The target was an alkyl hydroperoxide reductase/thiol-specific antioxidant/Mal allergen family protein from Salisediminibacterium selenitireducens, or possibly one domain of it: MQTPVVIYFWTSWCPYCQASSQAMEEAHNKYGEDVTFIGVNATASDREQDAVSFIDEHSLSFVNVRDEGGGIAGSYYVPPVPTTVFVDGEGIITHRKTGGITANEIENHVRLLKEG

The starting design was a 76-residue minibinder: NPFESEEERSELRAQILALLARILEGEYTEGIEERFEEFLRRLGYSPEEIEELKEIARRDPEAALEIFGFRLIRRN

This is the structural model for those sequences.
């Protein structure tokens, strides 16, 4: 069975990212064996040193990448932060939440990912 | 590729990131490889480029991430 993925877009300064990141870490601790979590730091509006400090401060244990842009295909759409994207085992985006997200919301969509 | 909308390319990029995240966790399957090819074809890659990218993703998924504009953040 292919592992579903939760993609979480954030910055170190965004007003809702502290609570959302804590909810995301909680969900990762609970579901990380069944669902892959990956954080994406929006580089255009966040400094790397601040992003690293944010990860350390909140003890984020899931994998994080910086979105440095300019990759292949020239995609330039940067979602608002925070945004959470749920991807099923077939690579289909099943849900997108713009704005702060709670642990209960993450859990509900993770359950749907595991069922589908 | 000039025939795809900016939004469609952004969505494909996110879907590729999801696949690479699985590969980073050790999950490299025929299904992941097939989906990766599909997304690369939609982005306009040639068959030769696709074979090269698949080999990079299998052998060195962090390098594959960088090709798509993502850089792994190392924890202190």
């Amino acid at each position: 069975m292919q592992t579903p993925v939760v993609i979480y877009f954030w910055t170190s300064w965004c007003p809702y990212c502290q609570a959302s990141s804590q909810a995301m870490e909680e969900a990762h601790n609970k579901y990380g064996e069944d669902v892959t979590f990956i954080g994406v730091n929006a580089t255009a509006s966040d400094r790397e040193q601040d992003a690293v400090s944010f990860i350390d401060e909140h003890s984020l244990s899931f994998v994080n990448v910086r979105d440095e842009g300019g990759g292949i295909a020239g995609s330039y759409y940067v979602p608002p932060v925070p945004t959470t994207v749920f991807v099923d085992g077939e690579g289909i985006i099943t849900h997108r939440k713009t704005g702060g997200i709670t642990a209960n919301e993450i859990e509900n969509h993770v359950r749907l990912l595991k069922e589908g | 590729n000039p025939f795809e909308s900016e939004e469609e390319r952004s969505e494909l990029r996110a879907q590729i990131l999801a696949l690479l995240a699985r590969i980073l966790e050790g999950e490299y399957t025929e299904g992941i490889e097939e989906r990766f090819e599909e997304f690369l074809r939609r982005l306009g890659y040639s068959p030769e480029e696709i074979e090269e990218l698949k080999e990079i993703a299998r052998r060195d998924p962090e390098a594959a991430l960088e090709i798509f504009g993502f850089r792994l953040i190392r924890r202190n």

The binder's first helix lay across hydrophobic strand residues of the target, including Val5, Ile7, Ile38 and Val87, with polar contacts around the edges. Near its C-terminus, the binder ran alongside the target's Asn64 to Glu68 and paired with that stretch through backbone hydrogen bonds.

Each step made one mutation in the template, meaning the best binder so far, and was compared with it. All structures and outcomes were computed, and none was confirmed by experiment.

## Step 1: Glu7Arg

Glu7Arg left predicted affinity about the same. Glu7, early in the binder's first helix, had no steady target contact. Arginine brought a positive charge near the target's Arg96, an unfavorable pairing that apparently cost little here. The starting design remained the template.

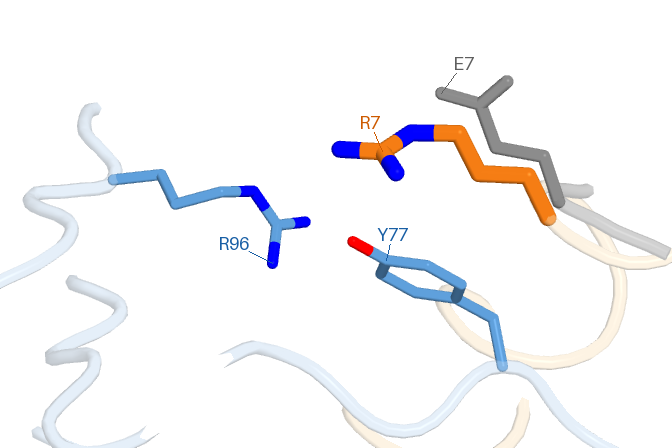
Glu7Arg near the target's Tyr77 and Arg96, with the old side chain in gray, the new one in orange and target residues in blue. Dashes in these pictures mark polar contacts in a single prediction; a bond that most other predictions lack is treated as absent in the text.

## Step 2: Gln15Arg

With Gln15Arg, the modelled interface deteriorated. In the first helix, Gln15 hydrogen-bonded to the backbone of the target's Gly91 and rested against Ile93. Arginine kept both contacts and also leaned on Gly91, while the binder's Arg35 stopped packing against the target's Glu90. These small shifts did not clearly explain the decline.

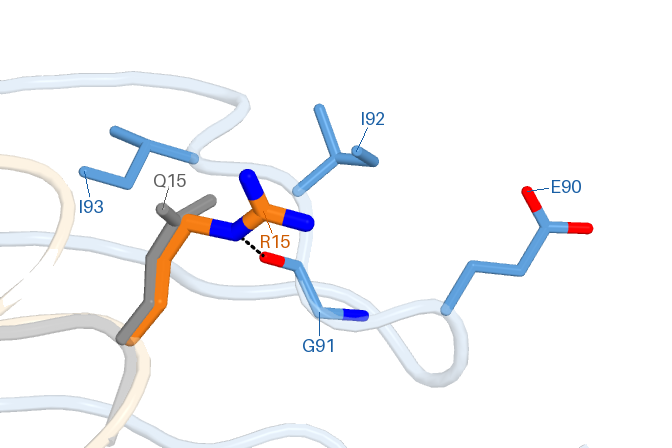
Gln15Arg beside the target's Glu90, Gly91, Ile92 and Ile93.

## Step 3: Arg9Trp

Arg9Trp was expected to hurt. Arg9, in the first helix, only grazed the target's Ser75, whereas tryptophan lay against Ala73 and Ser75 and hydrogen-bonded to the latter. However, the binder's Ser10 lost its hydrogen bond to the target's Tyr77 backbone, and its Gln15 came off Ile93. Those losses may have outweighed the local gain.

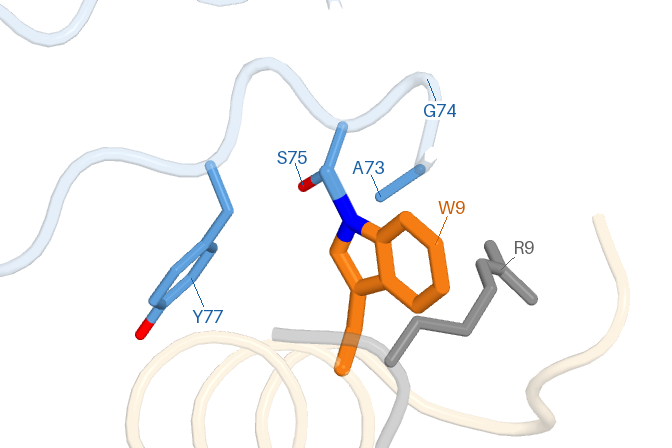
Arg9Trp with the target's Ala73, Gly74, Ser75 and Tyr77.

## Step 4: Gln15Glu

Predicted affinity fell with Gln15Glu. The new side chain held neither the target's Gly91 nor Ile93. Glutamine's amide can donate a hydrogen bond to a backbone carbonyl, which a charged glutamate cannot, and that probably contributed. Since arginine had kept the bond and also fared worse, glutamine's size and neutrality may have mattered too.

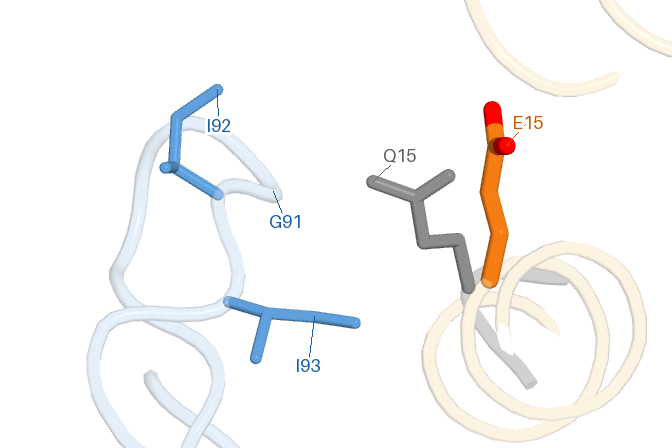
Gln15Glu next to the target's Gly91, Ile92 and Ile93.

## Step 5: Ile73Trp

Ile73Trp made no appreciable difference to the modelled interface. Just past the binder's strand, Ile73 packed against the target's Ile55, Asn64, Val65 and Arg66. Tryptophan gave up Val65, reached Asn41, Ala51 and Val52, and preserved the backbone hydrogen bond with Asn64. The binder's Arg71 lost its salt bridge to the target's Glu48, perhaps offsetting the broader packing. Isoleucine stayed.

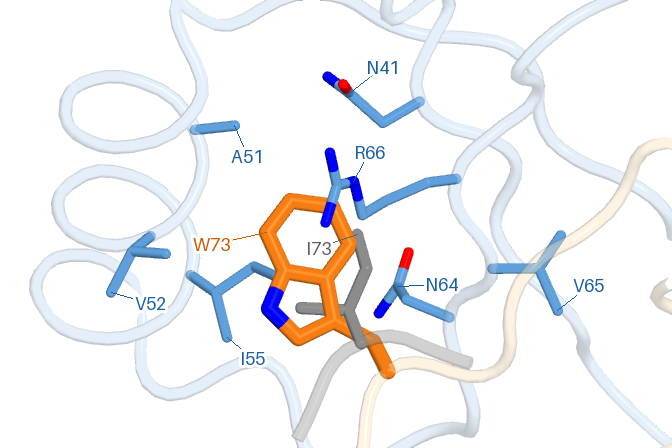
Ile73Trp among the target's Asn41, Ala51, Val52, Ile55, Asn64, Val65 and Arg66.

## Step 6: Glu25Ile

The modelled interface deteriorated with Glu25Ile. At the end of the first helix, Glu25 brushed the target's Thr36 and Val63. Isoleucine only brushed Thr36, so its hydrophobic surface found little to cover. The binder's Ser10 also lost its hydrogen bond to the target's Tyr77, and its Gln15 and Arg22 lost packing, suggesting a less favorable seating of the helix.

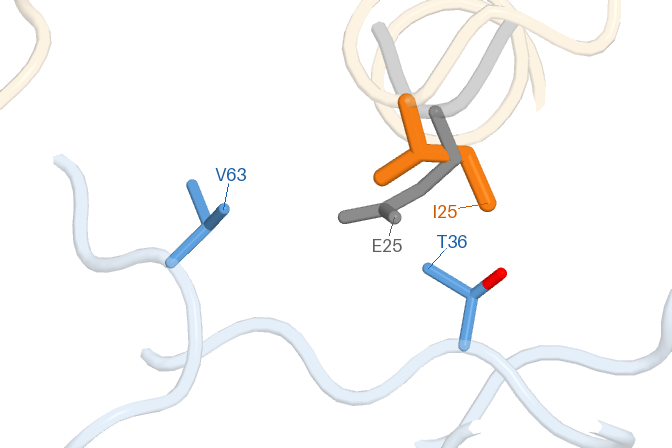
Glu25Ile near the target's Thr36 and Val63.

## Step 7: Arg9Thr

Arg9Thr lowered predicted affinity. Threonine settled against the target's Ser75, which arginine had scarcely reached, but the binder's Ser10 again lost its hydrogen bond to the Tyr77 backbone. A small and a large replacement had now done the same thing, so bulk alone was an unlikely cause.

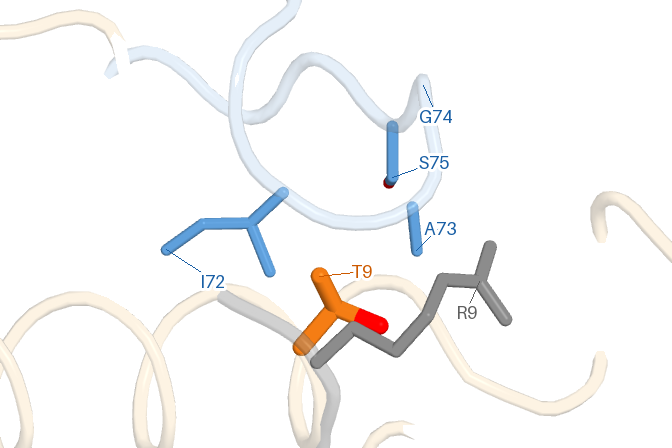
Arg9Thr alongside the target's Ile72, Ala73, Gly74 and Ser75.

## Step 8: Ala18Trp

Ala18Trp was expected to hurt badly. Midway along the first helix, Ala18 fitted against the target's Val5 and Val87. Tryptophan kept these, spread onto Gln2 and Gly89 to Gly91, and hydrogen-bonded to the Thr3 and Asp88 backbones. Yet the binder's Gln15 lost both its contacts, and its Ser10 lost the bond to the target's Tyr77. The ring probably needed more room than the snug site offered.

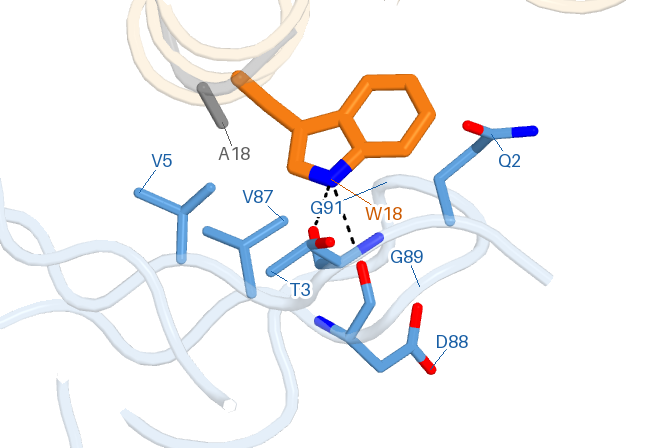
Ala18Trp with the target's Gln2, Thr3, Val5, Val87, Asp88, Gly89 and Gly91.

## Step 9: Ala18Tyr

Predicted affinity fell sharply with Ala18Tyr. Tyrosine retained the target's Val5 and Val87 and added Gly91. Meanwhile, the binder's Gln15 came off the target's Ile93, and its Arg22 and Glu27 lost hydrogen bonds to Gln2 and the Thr3 backbone, respectively. Both aromatics had disturbed their neighbors, suggesting that alanine's small size let the helix sit close.

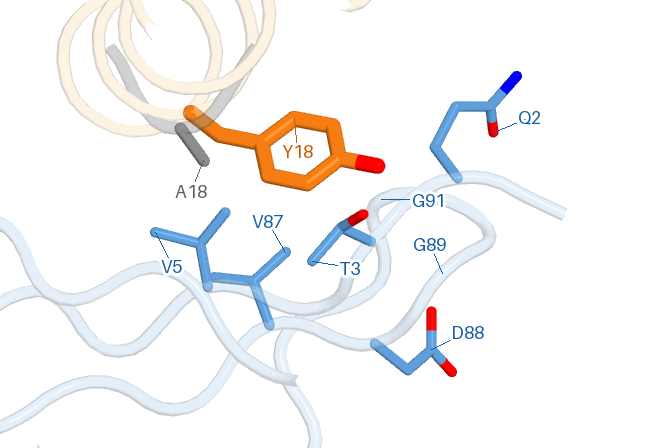
Ala18Tyr amid the target's Gln2, Thr3, Val5, Val87, Asp88, Gly89 and Gly91.

## Step 10: Ala14Met

With Ala14Met, the modelled interface improved. Ala14, one helical turn before Ala18, made only glancing contact with the target's Ile7. Methionine reached Phe9 and Ile93, and its flexible, nonpolar chain probably filled space that alanine had left empty. This design became the template.

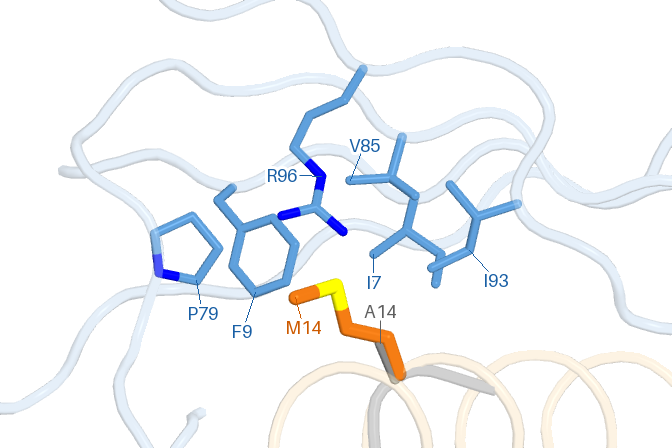
Ala14Met facing the target's Ile7, Phe9, Pro79, Val85, Ile93 and Arg96.

## Step 11: Ser10Leu

Ser10Leu was expected to hurt. In the first helix, Ser10 both touched the target's Tyr77 and hydrogen-bonded to its backbone. Leucine kept the touch but had no hydroxyl for the bond. The binder's Arg13 also lost the hydrogen bond and packing it had with the target's Tyr76 in this template. A small polar residue seemed better suited to this loop.

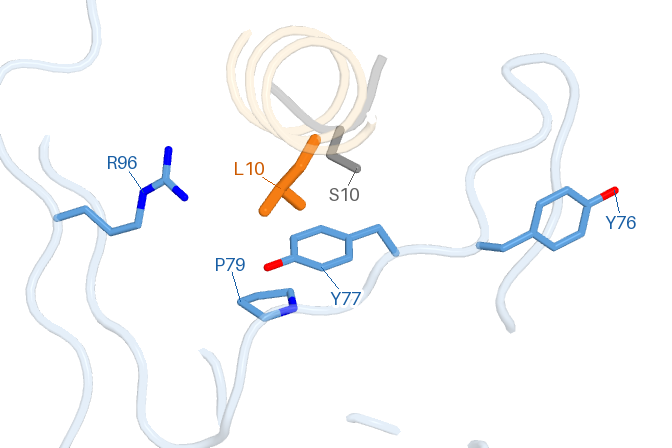
Ser10Leu beside the target's Tyr76, Tyr77, Pro79 and Arg96.

## Step 12: Glu7Met

Glu7Met reduced predicted affinity. In the current template, Glu7 rested on the target's Tyr77, whereas methionine found no steady partner. The binder shifted on the target, its Glu11 leaving Ile93 and its Arg13 leaving Tyr76. New contacts formed elsewhere, so the decline was hard to assign to any single interaction.

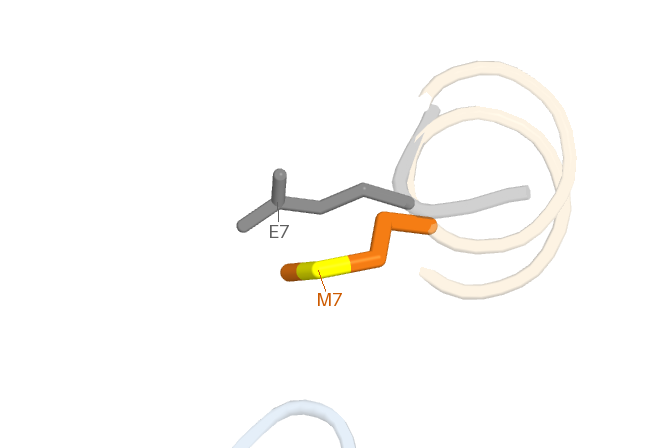
Glu7Met with the old binder laid onto the new pose and no target residue close enough to be drawn.

## Step 13: Arg9His

The modelled interface deteriorated with Arg9His. In this template, Arg9 hydrogen-bonded to the target's Ala73 backbone and lay against Gly74. Histidine merely skimmed Ser75, and the binder's Arg13 lost its hydrogen bond to the target's Tyr76. All three replacements of Arg9 had cost a neighbor a hydrogen bond, hinting that arginine helped position this part of the helix.

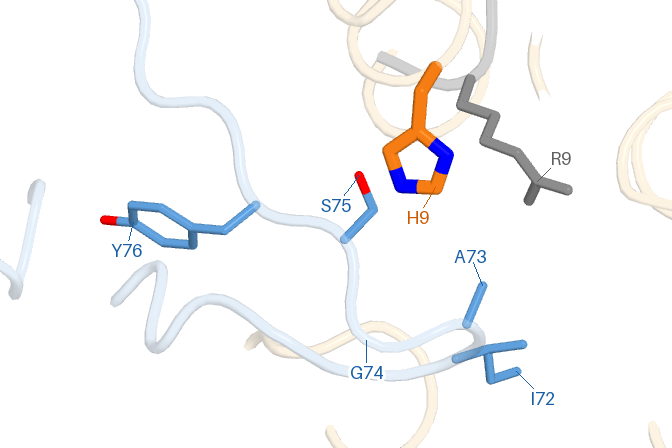
Arg9His near the target's Ile72, Ala73, Gly74, Ser75 and Tyr76.

## Step 14: Arg13Gln

Arg13Gln brought a large fall in predicted affinity. From the first helix, Arg13 formed a salt bridge with the target's Asp67 and both packed against and hydrogen-bonded to Tyr76. The shorter, neutral glutamine instead bonded to the Ile72 backbone and touched Ile72 and Tyr77. Losing the charge pair was a likely cause, though the binder's Leu17 and Arg22 also lost packing.

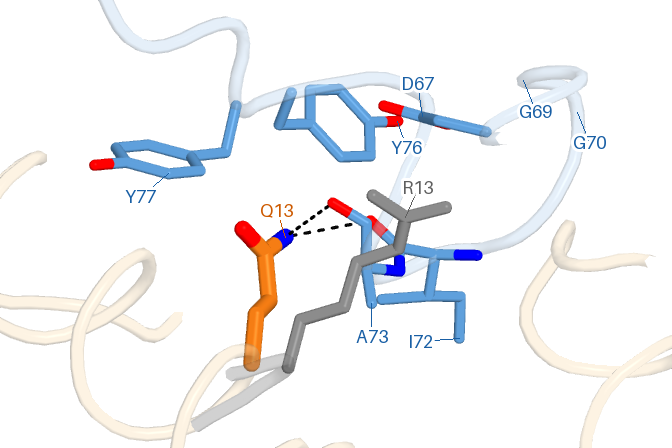
Arg13Gln with the target's Asp67, Gly69, Gly70, Ile72, Ala73, Tyr76 and Tyr77.

## Step 15: Glu11Val

Glu11Val was expected to hurt. Glu11, in the first helix, lay against the target's Ile93, which valine hardly reached. Although more hydrophobic, valine is shorter and less favorable in helices, and either property could have contributed.

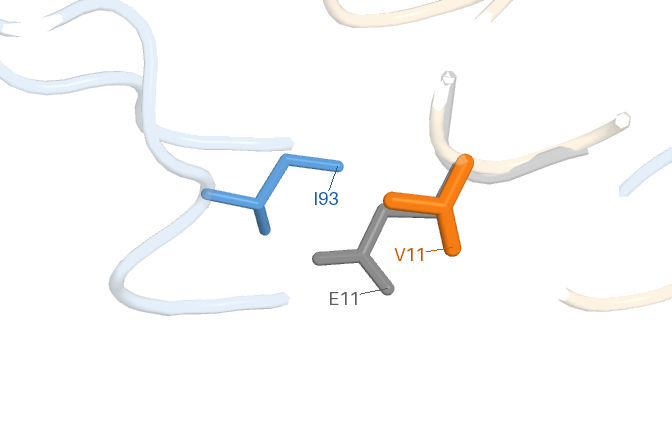
Glu11Val opposite the target's Ile93.

## Step 16: Leu17Met

With Leu17Met, the modelled interface deteriorated markedly. Leu17 sat in the middle of the first helix against the target's Ile7 and Ile38. Methionine kept both and added Val40, while the binder's Ala18 lost contact with Val87 and its Arg13 lost the bond to Tyr76. Leucine's branched shape may have fitted better, but the contacts did not fully account for so large a decline.

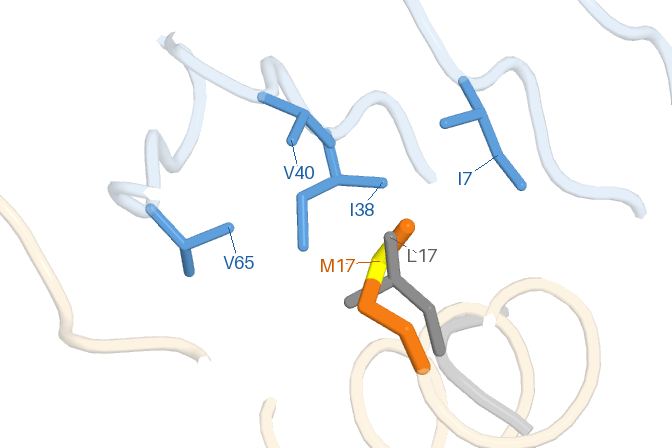
Leu17Met against the target's Ile7, Ile38, Val40 and Val65.

## Step 17: Arg22Leu

Predicted affinity rose with Arg22Leu. Late in the first helix, Arg22 hydrogen-bonded to the target's Thr3 and Gly89 backbones and packed against Thr3 and Val5. Leucine gave up the bonds but nestled among Gln2, Thr3, Val5 and Thr36. In the binder's second helix, Ile32 and Arg35 closed onto the target's Gln2, with Arg35 trading a hydrogen bond to the Glu90 backbone for one to Gln2. Compact nonpolar packing apparently suited this corner, and the design became the template.

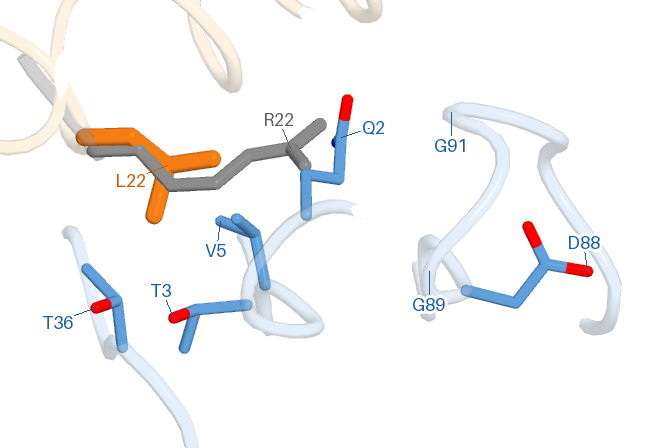
Arg22Leu among the target's Gln2, Thr3, Val5, Thr36, Asp88, Gly89 and Gly91.

## Step 18: Glu6Phe

Glu6Phe left the modelled interface roughly as good as before. Near the start of the first helix, Glu6 touched the target's Tyr77, and phenylalanine extended that contact to Ser75 and Tyr76. The extra packing brought no clear benefit, perhaps because it lay at the rim of the site. The template was kept.

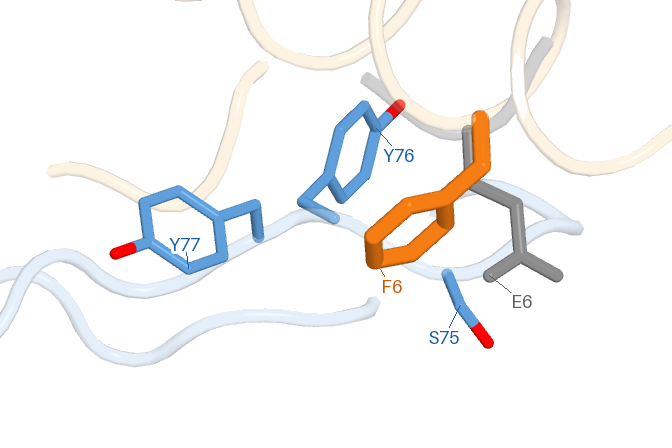
Glu6Phe beside the target's Ser75, Tyr76 and Tyr77.

## The final design

The best design carried Ala14Met + Arg22Leu, and its confidently modelled interface was far better than that of the start: NPFESEEERSELRMQILALLALILEGEYTEGIEERFEEFLRRLGYSPEEIEELKEIARRDPEAALEIFGFRLIRRN

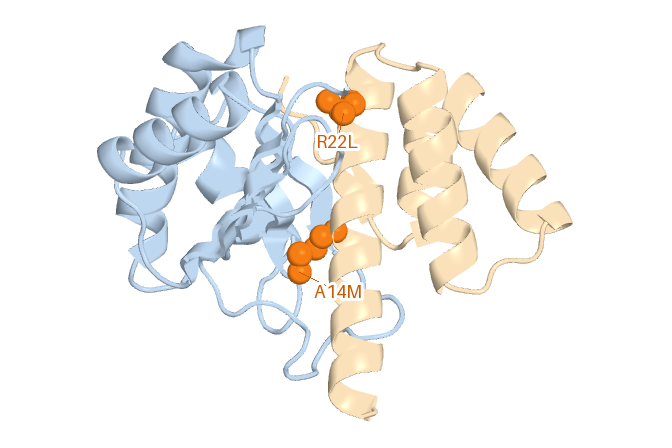
The whole final complex, with the target in pale blue, the binder in pale orange and the side chains that differ from the start as orange spheres.

## What this target wanted

The predictions favored a closely fitted hydrophobic face on the binder's first helix. Methionine at position 14 reached the target's Phe9, Pro79, Val85 and Ile93 in the final model, and leucine at 22 covered the corner around Val5 and Thr36. Between them, position 17 preferred leucine to methionine against Ile7 and Ile38, while 18 favored a small alanine against Val5 and Val87.

Around that face, the predictions favored specific polar residues on the binder: Arg13 for the target's Asp67, Ser10 for the Tyr77 backbone, and Gln15 for the Gly91 backbone. The binder's Glu11 was also worth keeping, finally contacting both Ile93 and Arg96 of the target, and Arg9 did better than every replacement tried.

The binder's Gly69 to Arg75 formed a second anchor, with backbone pairing and salt bridges from Arg71 to the target's Glu48 and Glu68 and from Arg75 to Asp56. Only position 73 was varied there, and it tolerated tryptophan without predicted gain.

The changes most disfavored by the predictions were aromatics at binder position 18, methionine at 17 and a neutral glutamine at 13. Hydrophobic replacements at the peripheral positions 6, 7 and 25 were neutral or harmful in the models. Added contacts alone were a poor guide, and the predicted gains came from medium-sized nonpolar side chains that fitted the target's surface while leaving the main polar anchors in place.